# Shaping a minibinder against a bacterial thiol peroxidase

The target, thiol peroxidase: MSIERSRIVTFAGNPVTLIGSEIRVGDKAPNFEVLANDLSKVTLEDSKGKVRLISCVPSLDTGVCDAQTRQFNQLASNLGNDVEVLTISVDLPFAQKRWCGAAGIEQAQTLSDHFKMSFGTAYGTYIKEHRLECRAVFVVDENDVVQYVEYVPEITEHPNYEAAIQAIKSFIKVKK

The starting minibinder, 64 residues long: QVNYSPAGRREVERFLREAHRDQIEAYRRGELSREEREEFRRNLVEVYRRNGLDVRRLERLLRQ

Computed backbone of the complex, before any changes:
């Protein structure tokens, strides 16, 4: 029984409907089942014990999604191995692998939600009218607690990169 | 459900084709399983309907 949420995001100024509940800071991060480039299943639990930066994009084939993925990969790489960057879209696994190869990205993990929309439904990013993810960013700590959430209000705009990275840095400092 | 102007419909159709490009190509090349093909076709037909787009144009694009 998926919730429909209106008036949260727009595409080029046009309202669209999100399916799934809103994720809030402090929530236990919902699990999900997505596909890695080699078609193996990946869940949130597979990265438990690390801080996860979850970058949710409509499709790697579009310009802002490409830029978002590259930007978070670069910014997160400066934080070392304590952070796992997960990029989630509905692109097919082999298309994501091709994108990673062309982009020269070796450390980022691109994950496909194309078959079940498991992530989109659990994190409330599923755009009903497009069958794509909206643009969103989540930070989930090593104990599966959500520490940062952004549903980008206009899907064609960039997320707040600095805010997401600062949330990660603040958590890492507390941990020490 | 979304009501676009004629120009808006062309723009959203272009966006949707770009965003689903790799799945459309896999469909056309026979690279999806039978279940994946059926699911993708149904889902994309529904996307077209929800945006007021011409399903016949989609079906010609898929060539199936």
């Amino acid at each position: 029984m998926s919730i429909e949420r209106s008036r949260i995001v727009t595409f080029a100024g046009n309202p669209v409907t999100l399916i799934g509940s809103e994720i809030r800071v402090g929530d236990k991060a919902p699990n999900f089942e997505v596909l890695a480039n080699d078609l193996s299943k990946v869940t949130l639990e597979d990265s438990k014990g690390k801080v996860r930066l979850i970058s949710c994009v409509p499709s790697l084939d579009t310009g802002v999604c490409d830029a978002q993925t590259r930007q978070f990969n670069q910014l997160a790489s400066n934080l070392g191995n304590d952070v796992e960057v997960l990029t989630i879209s509905v692109d097919l696994p082999f298309a994501q692998k091709r994108w990673c190869g062309a982009a020269g990205i070796e450390q980022a993990q691109t994950l496909s939600d194309h078959f079940k929309m498991s992530f989109g439904t659990a994190y409330g990013t599923y755009i009903k009218e497009h069958r794509l993810e909206c643009r969103a960013v989540f930070v989930v700590d090593e104990n599966d607690v959500v520490q940062y959430v952004e549903y980008v209000p206009e899907i064609t705009e960039h997320p707040n990169y600095e805010a997401a990275i600062q949330a990660i840095k603040s958590f890492i400092k507390v941990k020490k | 459900q979304v009501n676009y102007s004629p120009a808006g419909r062309r723009e959203v159709e272009r966006f949707l084709r770009e965003a689903h490009r790799d799945q459309i190509e896999a469909y056309r090349r026979g690279e999806l399983s039978r279940e994946e093909r059926e699911e993708f076709r149904r889902n994309l037909v529904e996307v077209y309907r929800r945006n007021g787009l011409d399903v016949r144009r989609l079906e010609r694009l898929l060539r199936q």

The site combined nonpolar target residues in loops, including Phe11, Leu92 and Leu132, with charged ones such as Asp61 and a polar stretch from Lys128 to Arg131. The binder met it mainly with two helices, and binder Ala19, His20, Gln23 and Asn51 supplied hydrogen bonds. All structures and binding outcomes here were predicted by computation; none was measured in an experiment.

Each mutant was made by changing the binder in the best design so far, and was compared with that design.

## 1. Binder positions 2 and 4

Once valine 2 to arginine and tyrosine 4 to arginine were introduced, predicted binding weakened. These loop residues had rested against target Glu129 and Asn14, respectively. The mutant could not be placed reliably on the target, so any pairing of the new Arg2 with that glutamate remained speculation. The starting design was kept.

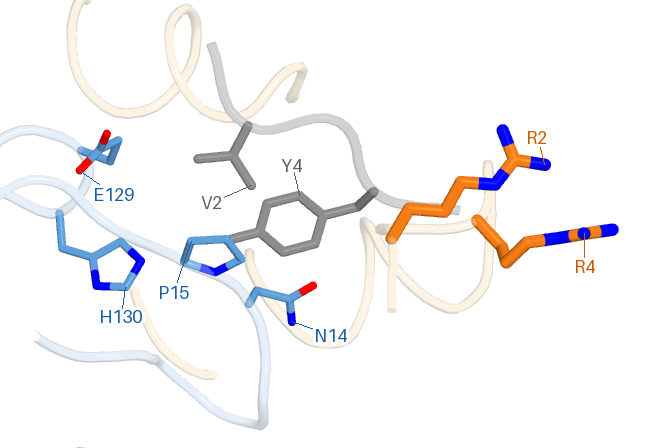
Valine 2 to arginine and tyrosine 4 to arginine, laid onto the earlier pose, with old side chains gray, new ones orange, and target Asn14, Pro15, Glu129 and His130 blue. Each close-up shows one of several predicted models, with close polar atoms joined by dashes; the text goes by what most predictions agree on, which may be fewer bonds.

## 2. Binder positions 32 and 50

The mutant carrying leucine 32 to arginine and arginine 50 to tryptophan was predicted to bind less tightly than the starting design. Binder Leu32, in a loop, had only grazed target Leu92, while binder Arg50, in the second helix, had lain against the similarly charged target Lys128. No dependable model of the complex emerged, and neither change could be blamed individually. Both were dropped.

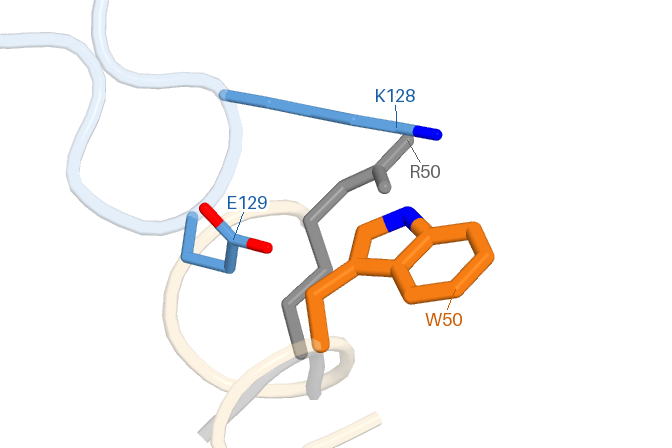
Arginine 50 to tryptophan, overlaid on the earlier pose beside target Lys128 and Glu129.

## 3. Binder positions 20 and 50

With histidine 20 to aspartate and arginine 50 to lysine included, the binder was expected to underperform the starting design. His20, in the binder's first helix, had hydrogen-bonded to the backbone of target His130 and touched target Leu132. Aspartate may have been a poor substitute in both roles, and lysine preserved the positive charge near target Lys128. The mutant's placement was uncertain, and it was set aside.

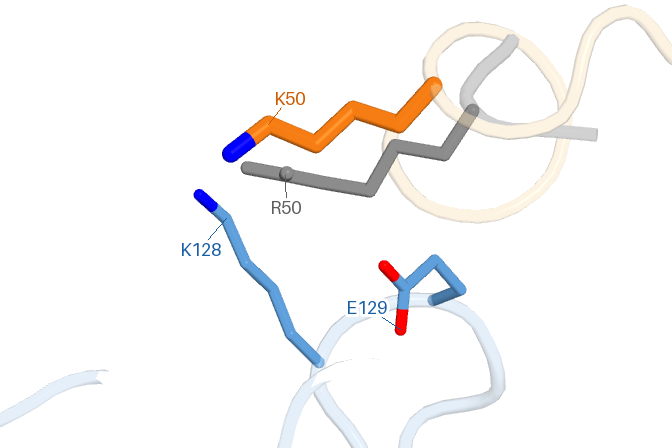
Arginine 50 to lysine, overlaid on the earlier pose beside target Lys128 and Glu129.

## 4. Binder positions 16 and 47

After leucine 16 to threonine and valine 47 to tyrosine, the design became a weaker binder in the prediction. The original residues, one from each helix, had both leaned on target His130, and the valine also met target Arg131. Shrinking one and enlarging the other may have spoiled this fit, although the new contacts could not be established. Neither change was retained.

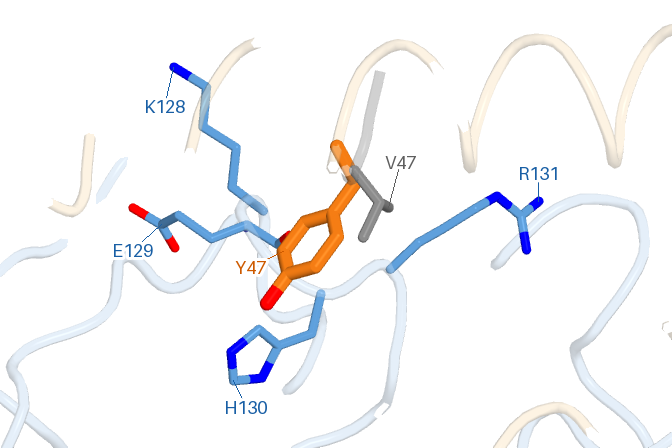
Valine 47 to tyrosine on the earlier pose, with target Lys128 through Arg131.

## 5. Binder position 19

The alanine 19 to methionine mutant was computed to bind less tightly than the starting design, which stayed in place. From the first helix, the alanine had made a backbone hydrogen bond with target Ser59 and nestled against target Leu132. The mutant had no convincing placement. Because methionine is also nonpolar, its greater size was the likelier difficulty.

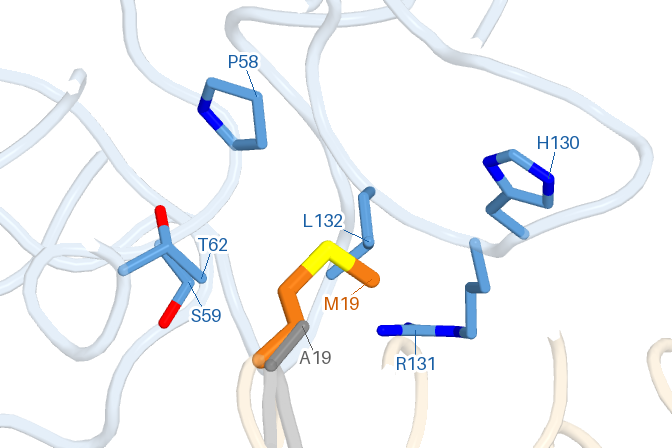
Alanine 19 to methionine on the earlier pose, with target residues including Pro58, Ser59, Thr62 and Leu132.

## 6. Binder position 19

With alanine 19 to glutamine, the binder was predicted to fall short of the starting design. Glutamine offered a polar amide near target Ser59 and Leu132, yet no trustworthy complex resulted, and the change was discarded. Two long side chains of different polarity had now fared alike, suggesting a shortage of room.

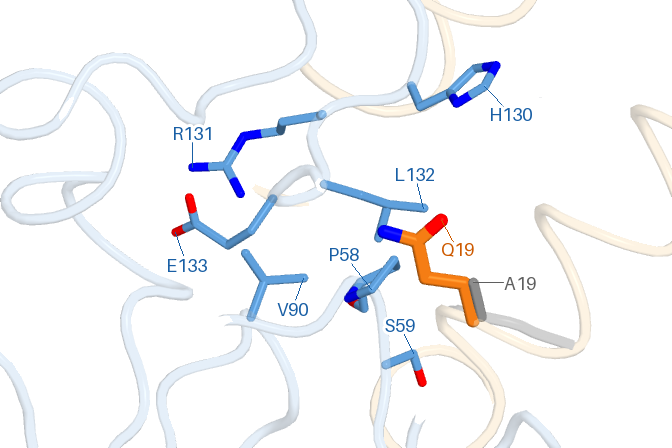
Alanine 19 to glutamine on the earlier pose, with target residues including Ser59, Val90 and Leu132.

## 7. Binder position 50

Once arginine 50 to tyrosine was introduced, predicted binding tightened. The tyrosine kept the contact with target Lys128 and extended it to target Glu129. A neutral ring plausibly relieved charge repulsion while offering a broad face to the carbon portions of those side chains. Elsewhere, binder Phe15 gained contact with target His130 and binder Val47 with target Glu129, while binder Ala26 left target Phe94. This became the best design so far.

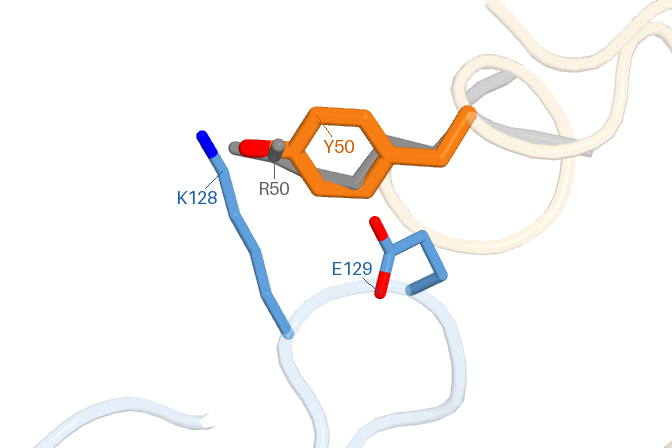
Arginine 50 to tyrosine beside target Lys128 and Glu129.

## 8. Binder positions 47 and 51

The mutant combining valine 47 to threonine with asparagine 51 to glutamate was predicted to bind far less tightly than the best design so far. In the second helix, the valine had touched target Glu129 and His130, and the asparagine had hydrogen-bonded to the backbone of target Glu129. A charged glutamate side chain cannot donate a hydrogen bond and might have repelled that acidic neighbor. With no reliable structure, the cause stayed open, and both changes were dropped.

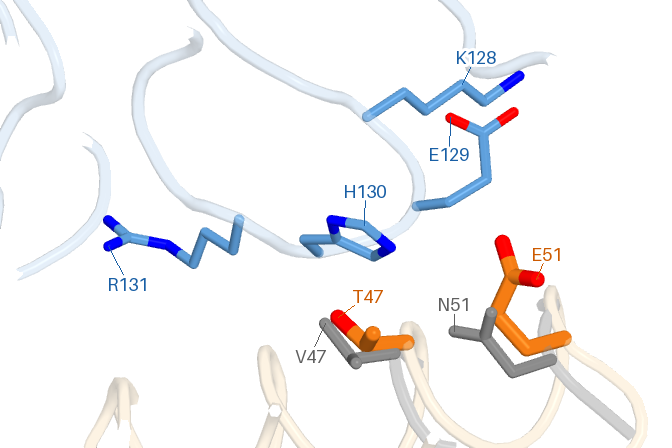
Valine 47 to threonine and asparagine 51 to glutamate on the earlier pose, with target Lys128 through Arg131.

## 9. Binder positions 47 and 51

With valine 47 to asparagine and asparagine 51 to tyrosine included, predicted binding closely tracked the best design so far. The binder sat differently, however. In place of the old contacts with target Glu129 and His130, binder Asn47 touched target His114 and Phe115 and hydrogen-bonded to their backbone, while binder Tyr51 met target Leu92. A similar outcome thus concealed a different interface. The changes were not carried forward.

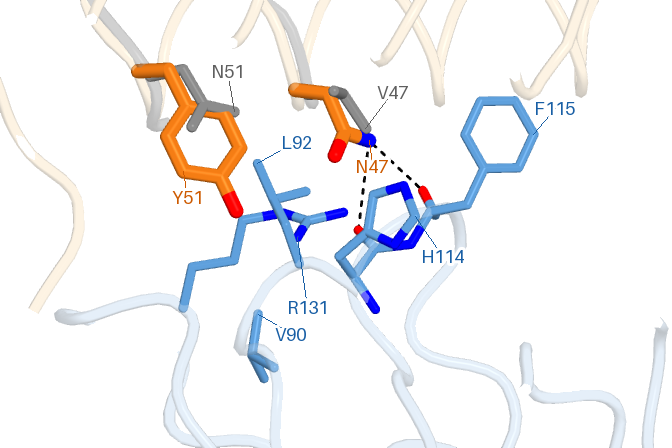
Valine 47 to asparagine and asparagine 51 to tyrosine, with the old binder laid onto the new pose near target Leu92, His114 and Phe115.

## 10. Binder position 19

Changing alanine 19 to arginine made the modelled binding much weaker. A long, charged side chain replaced the methyl group beside target Ser59 and Leu132, and the binder's position became uncertain. Crowding was again a reasonable inference, perhaps compounded by the cost of burying a charge. Alanine was kept.

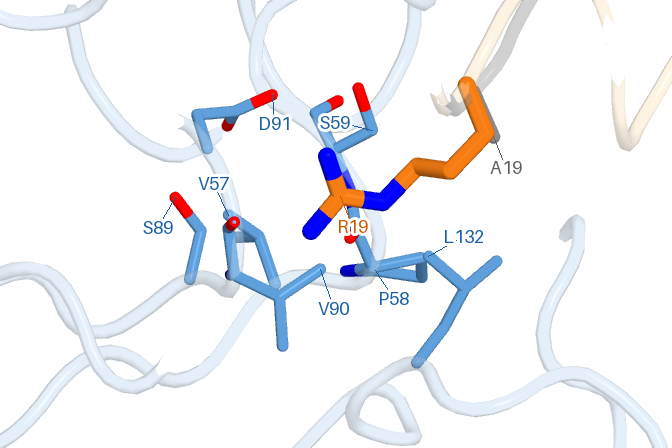
Alanine 19 to arginine on the earlier pose, with target residues including Ser59, Val90, Asp91 and Leu132.

## 11. Binder position 39

The glutamate 39 to glutamine mutant was predicted to bind far less tightly than the best design so far, and was set aside. This second-helix glutamate had made no consistent contact with the target, yet the mutant lacked a credible bound arrangement. The contacts did not explain the loss.

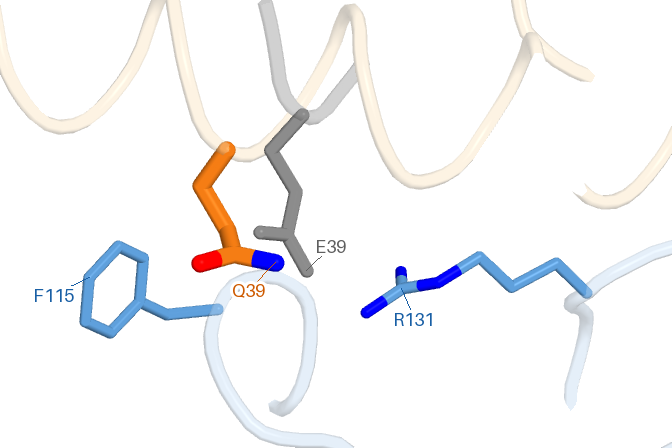
Glutamate 39 to glutamine, with target Phe115 and Arg131.

## 12. Binder position 12

Carrying valine 12 to serine, the binder was expected to underperform the best design so far. The valine, in the first helix, had only brushed target His130. Serine may have removed useful nonpolar surface, but the mutant's contacts were too uncertain to tell. Valine stayed.

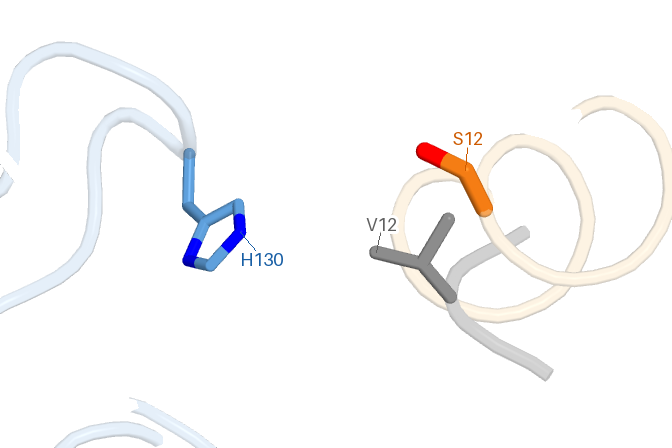
Valine 12 to serine, with target His130.

## 13. Binder positions 2 and 39

Once valine 2 to isoleucine and glutamate 39 to glutamine were introduced together, the design became a tighter predicted binder. Neither position had held a stable target contact in the best design so far. Now binder Ile2 reached target Glu129, and binder Gln39 lay against target Phe115 and hydrogen-bonded to its backbone. Binder Glu36 also met target Phe115, and binder Val47 touched target Arg131.

The glutamine alone had been strongly unfavorable, so its effect appeared to depend on context. The larger isoleucine may have steadied an arrangement in which the amide could find a partner, but isoleucine was never tried alone. Both changes were carried forward.

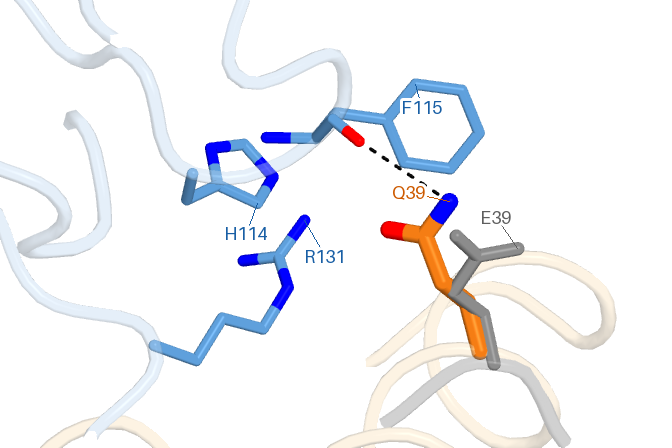
Glutamate 39 to glutamine, with target His114, Phe115 and Arg131.

## 14. Binder position 22

The aspartate 22 to leucine mutant was computed to bind much less tightly than the best design so far. The first-helix aspartate had touched target Ala95 and sat near the negative charge of target Asp61. Leucine contacted both, but binder Arg21, Glu36 and Val47 lost their close packing with target Asp61, Phe115 and Glu129, respectively. Binder Glu31 gained contact with target Phe94, while binder Arg29 approached the like-charged target Arg98. These shifts apparently outweighed any relief from removing the acid, and leucine was rejected.

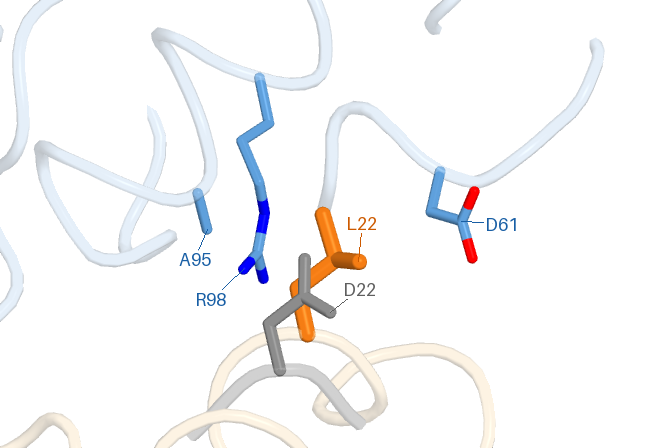
Aspartate 22 to leucine among target Asp61, Ala95 and Arg98.

## 15. Binder position 16

With leucine 16 to tyrosine included, predicted binding fell far below that of the best design so far. Leucine had fitted against target His130, where a longer, rigid aromatic side chain may have lacked space. No dependable structure was available to check this, and leucine was retained.

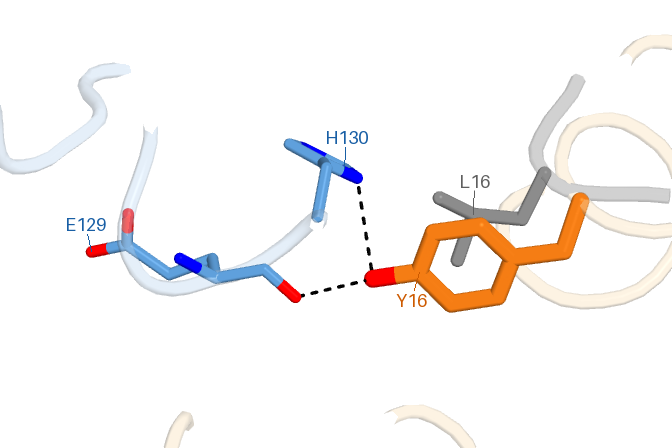
Leucine 16 to tyrosine, with target Glu129 and His130.

## 16. Binder position 22

Once aspartate 22 to serine was introduced, predicted binding became much tighter. Whereas aspartate had sat by target Asp61 and Ala95, serine touched target Leu92 and hydrogen-bonded to its backbone. Binder His20 gained contact with target Arg131, although binder Phe15 lost target His130. Leucine had also removed the negative charge, so serine's advantage probably involved its small size and hydrogen bonding. This mutant became the best design so far.

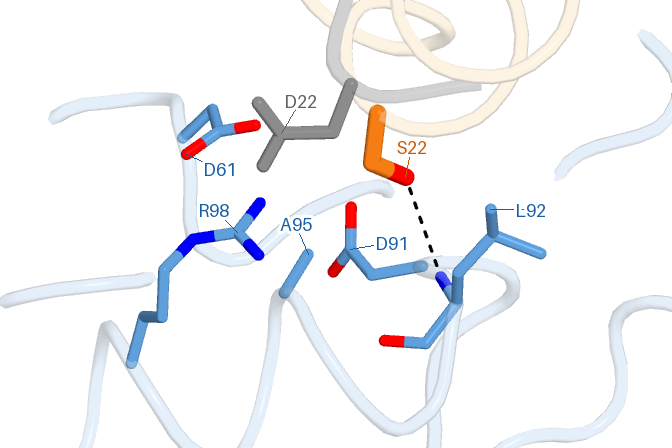
Aspartate 22 to serine among target Asp61, Asp91, Leu92, Ala95 and Arg98.

## 17. Binder positions 15 and 50

The mutant with phenylalanine 15 to methionine and tyrosine 50 to arginine was predicted to bind far less tightly than the best design so far. In the first helix, methionine kept the contact with target Phe11 but exchanged target Leu132 for His130. Arginine again brought a positive charge beside target Lys128 and gave up target Glu129. Binder Ser22 switched its hydrogen bond from target Leu92 to Asp61, and binder His20 and Val47 lost target Arg131 and Glu129, respectively. The effects of the two changes could not be separated, and neither was kept.

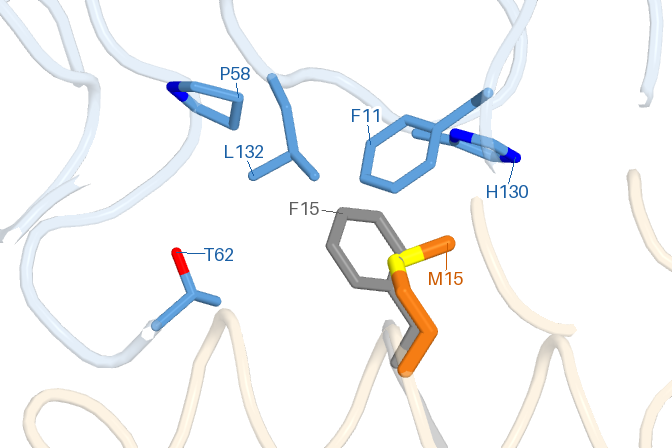
Phenylalanine 15 to methionine, with target residues including Phe11, His130 and Leu132.

## The resulting design and what the target favored

Mutant 16 was the best overall, with predicted binding far stronger than at the start. It carried valine 2 to isoleucine, aspartate 22 to serine, glutamate 39 to glutamine and arginine 50 to tyrosine, and its interface was modelled with confidence.

Its sequence: QINYSPAGRREVERFLREAHRSQIEAYRRGELSREEREQFRRNLVEVYRYNGLDVRRLERLLRQ

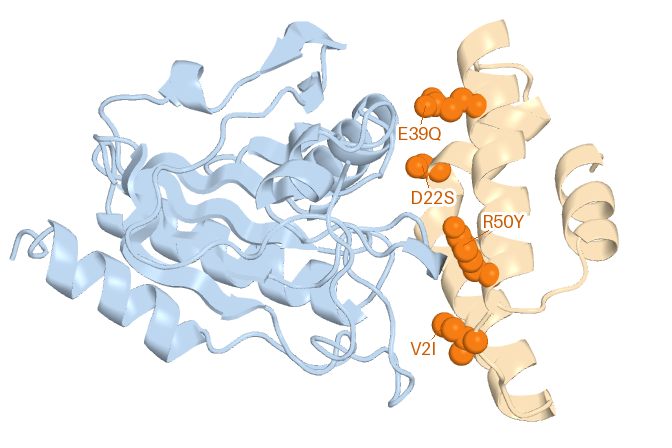
The whole final complex, with the target pale blue, the binder pale orange, and side chains that differ from the start as orange spheres.

The predictions favored a binder that hydrogen-bonded to the target's backbone. Binder His20, Ser22, Gln23, Gln39 and Asn51 did so at target His130, Leu92, Val90, Phe115 and Glu129, respectively. Nonpolar side chains completed the fit: binder Phe15 against target Phe11 and Leu132, binder Ala19 against target Leu132, and binder Leu16 and Val47 against target His130.

The clearest predicted preferences on the binder were for tiny alanine at 19, leucine over tyrosine at 16, small polar serine at 22, and neutral aromatic tyrosine at 50. Glutamine at 39 was favored only alongside isoleucine at 2. The predictions argued against long side chains at 19, nonpolar bulk at 22, and like charges facing target Asp61 or Lys128. Removing such a charge appeared to pay only when the replacement also suited the local shape and chemistry.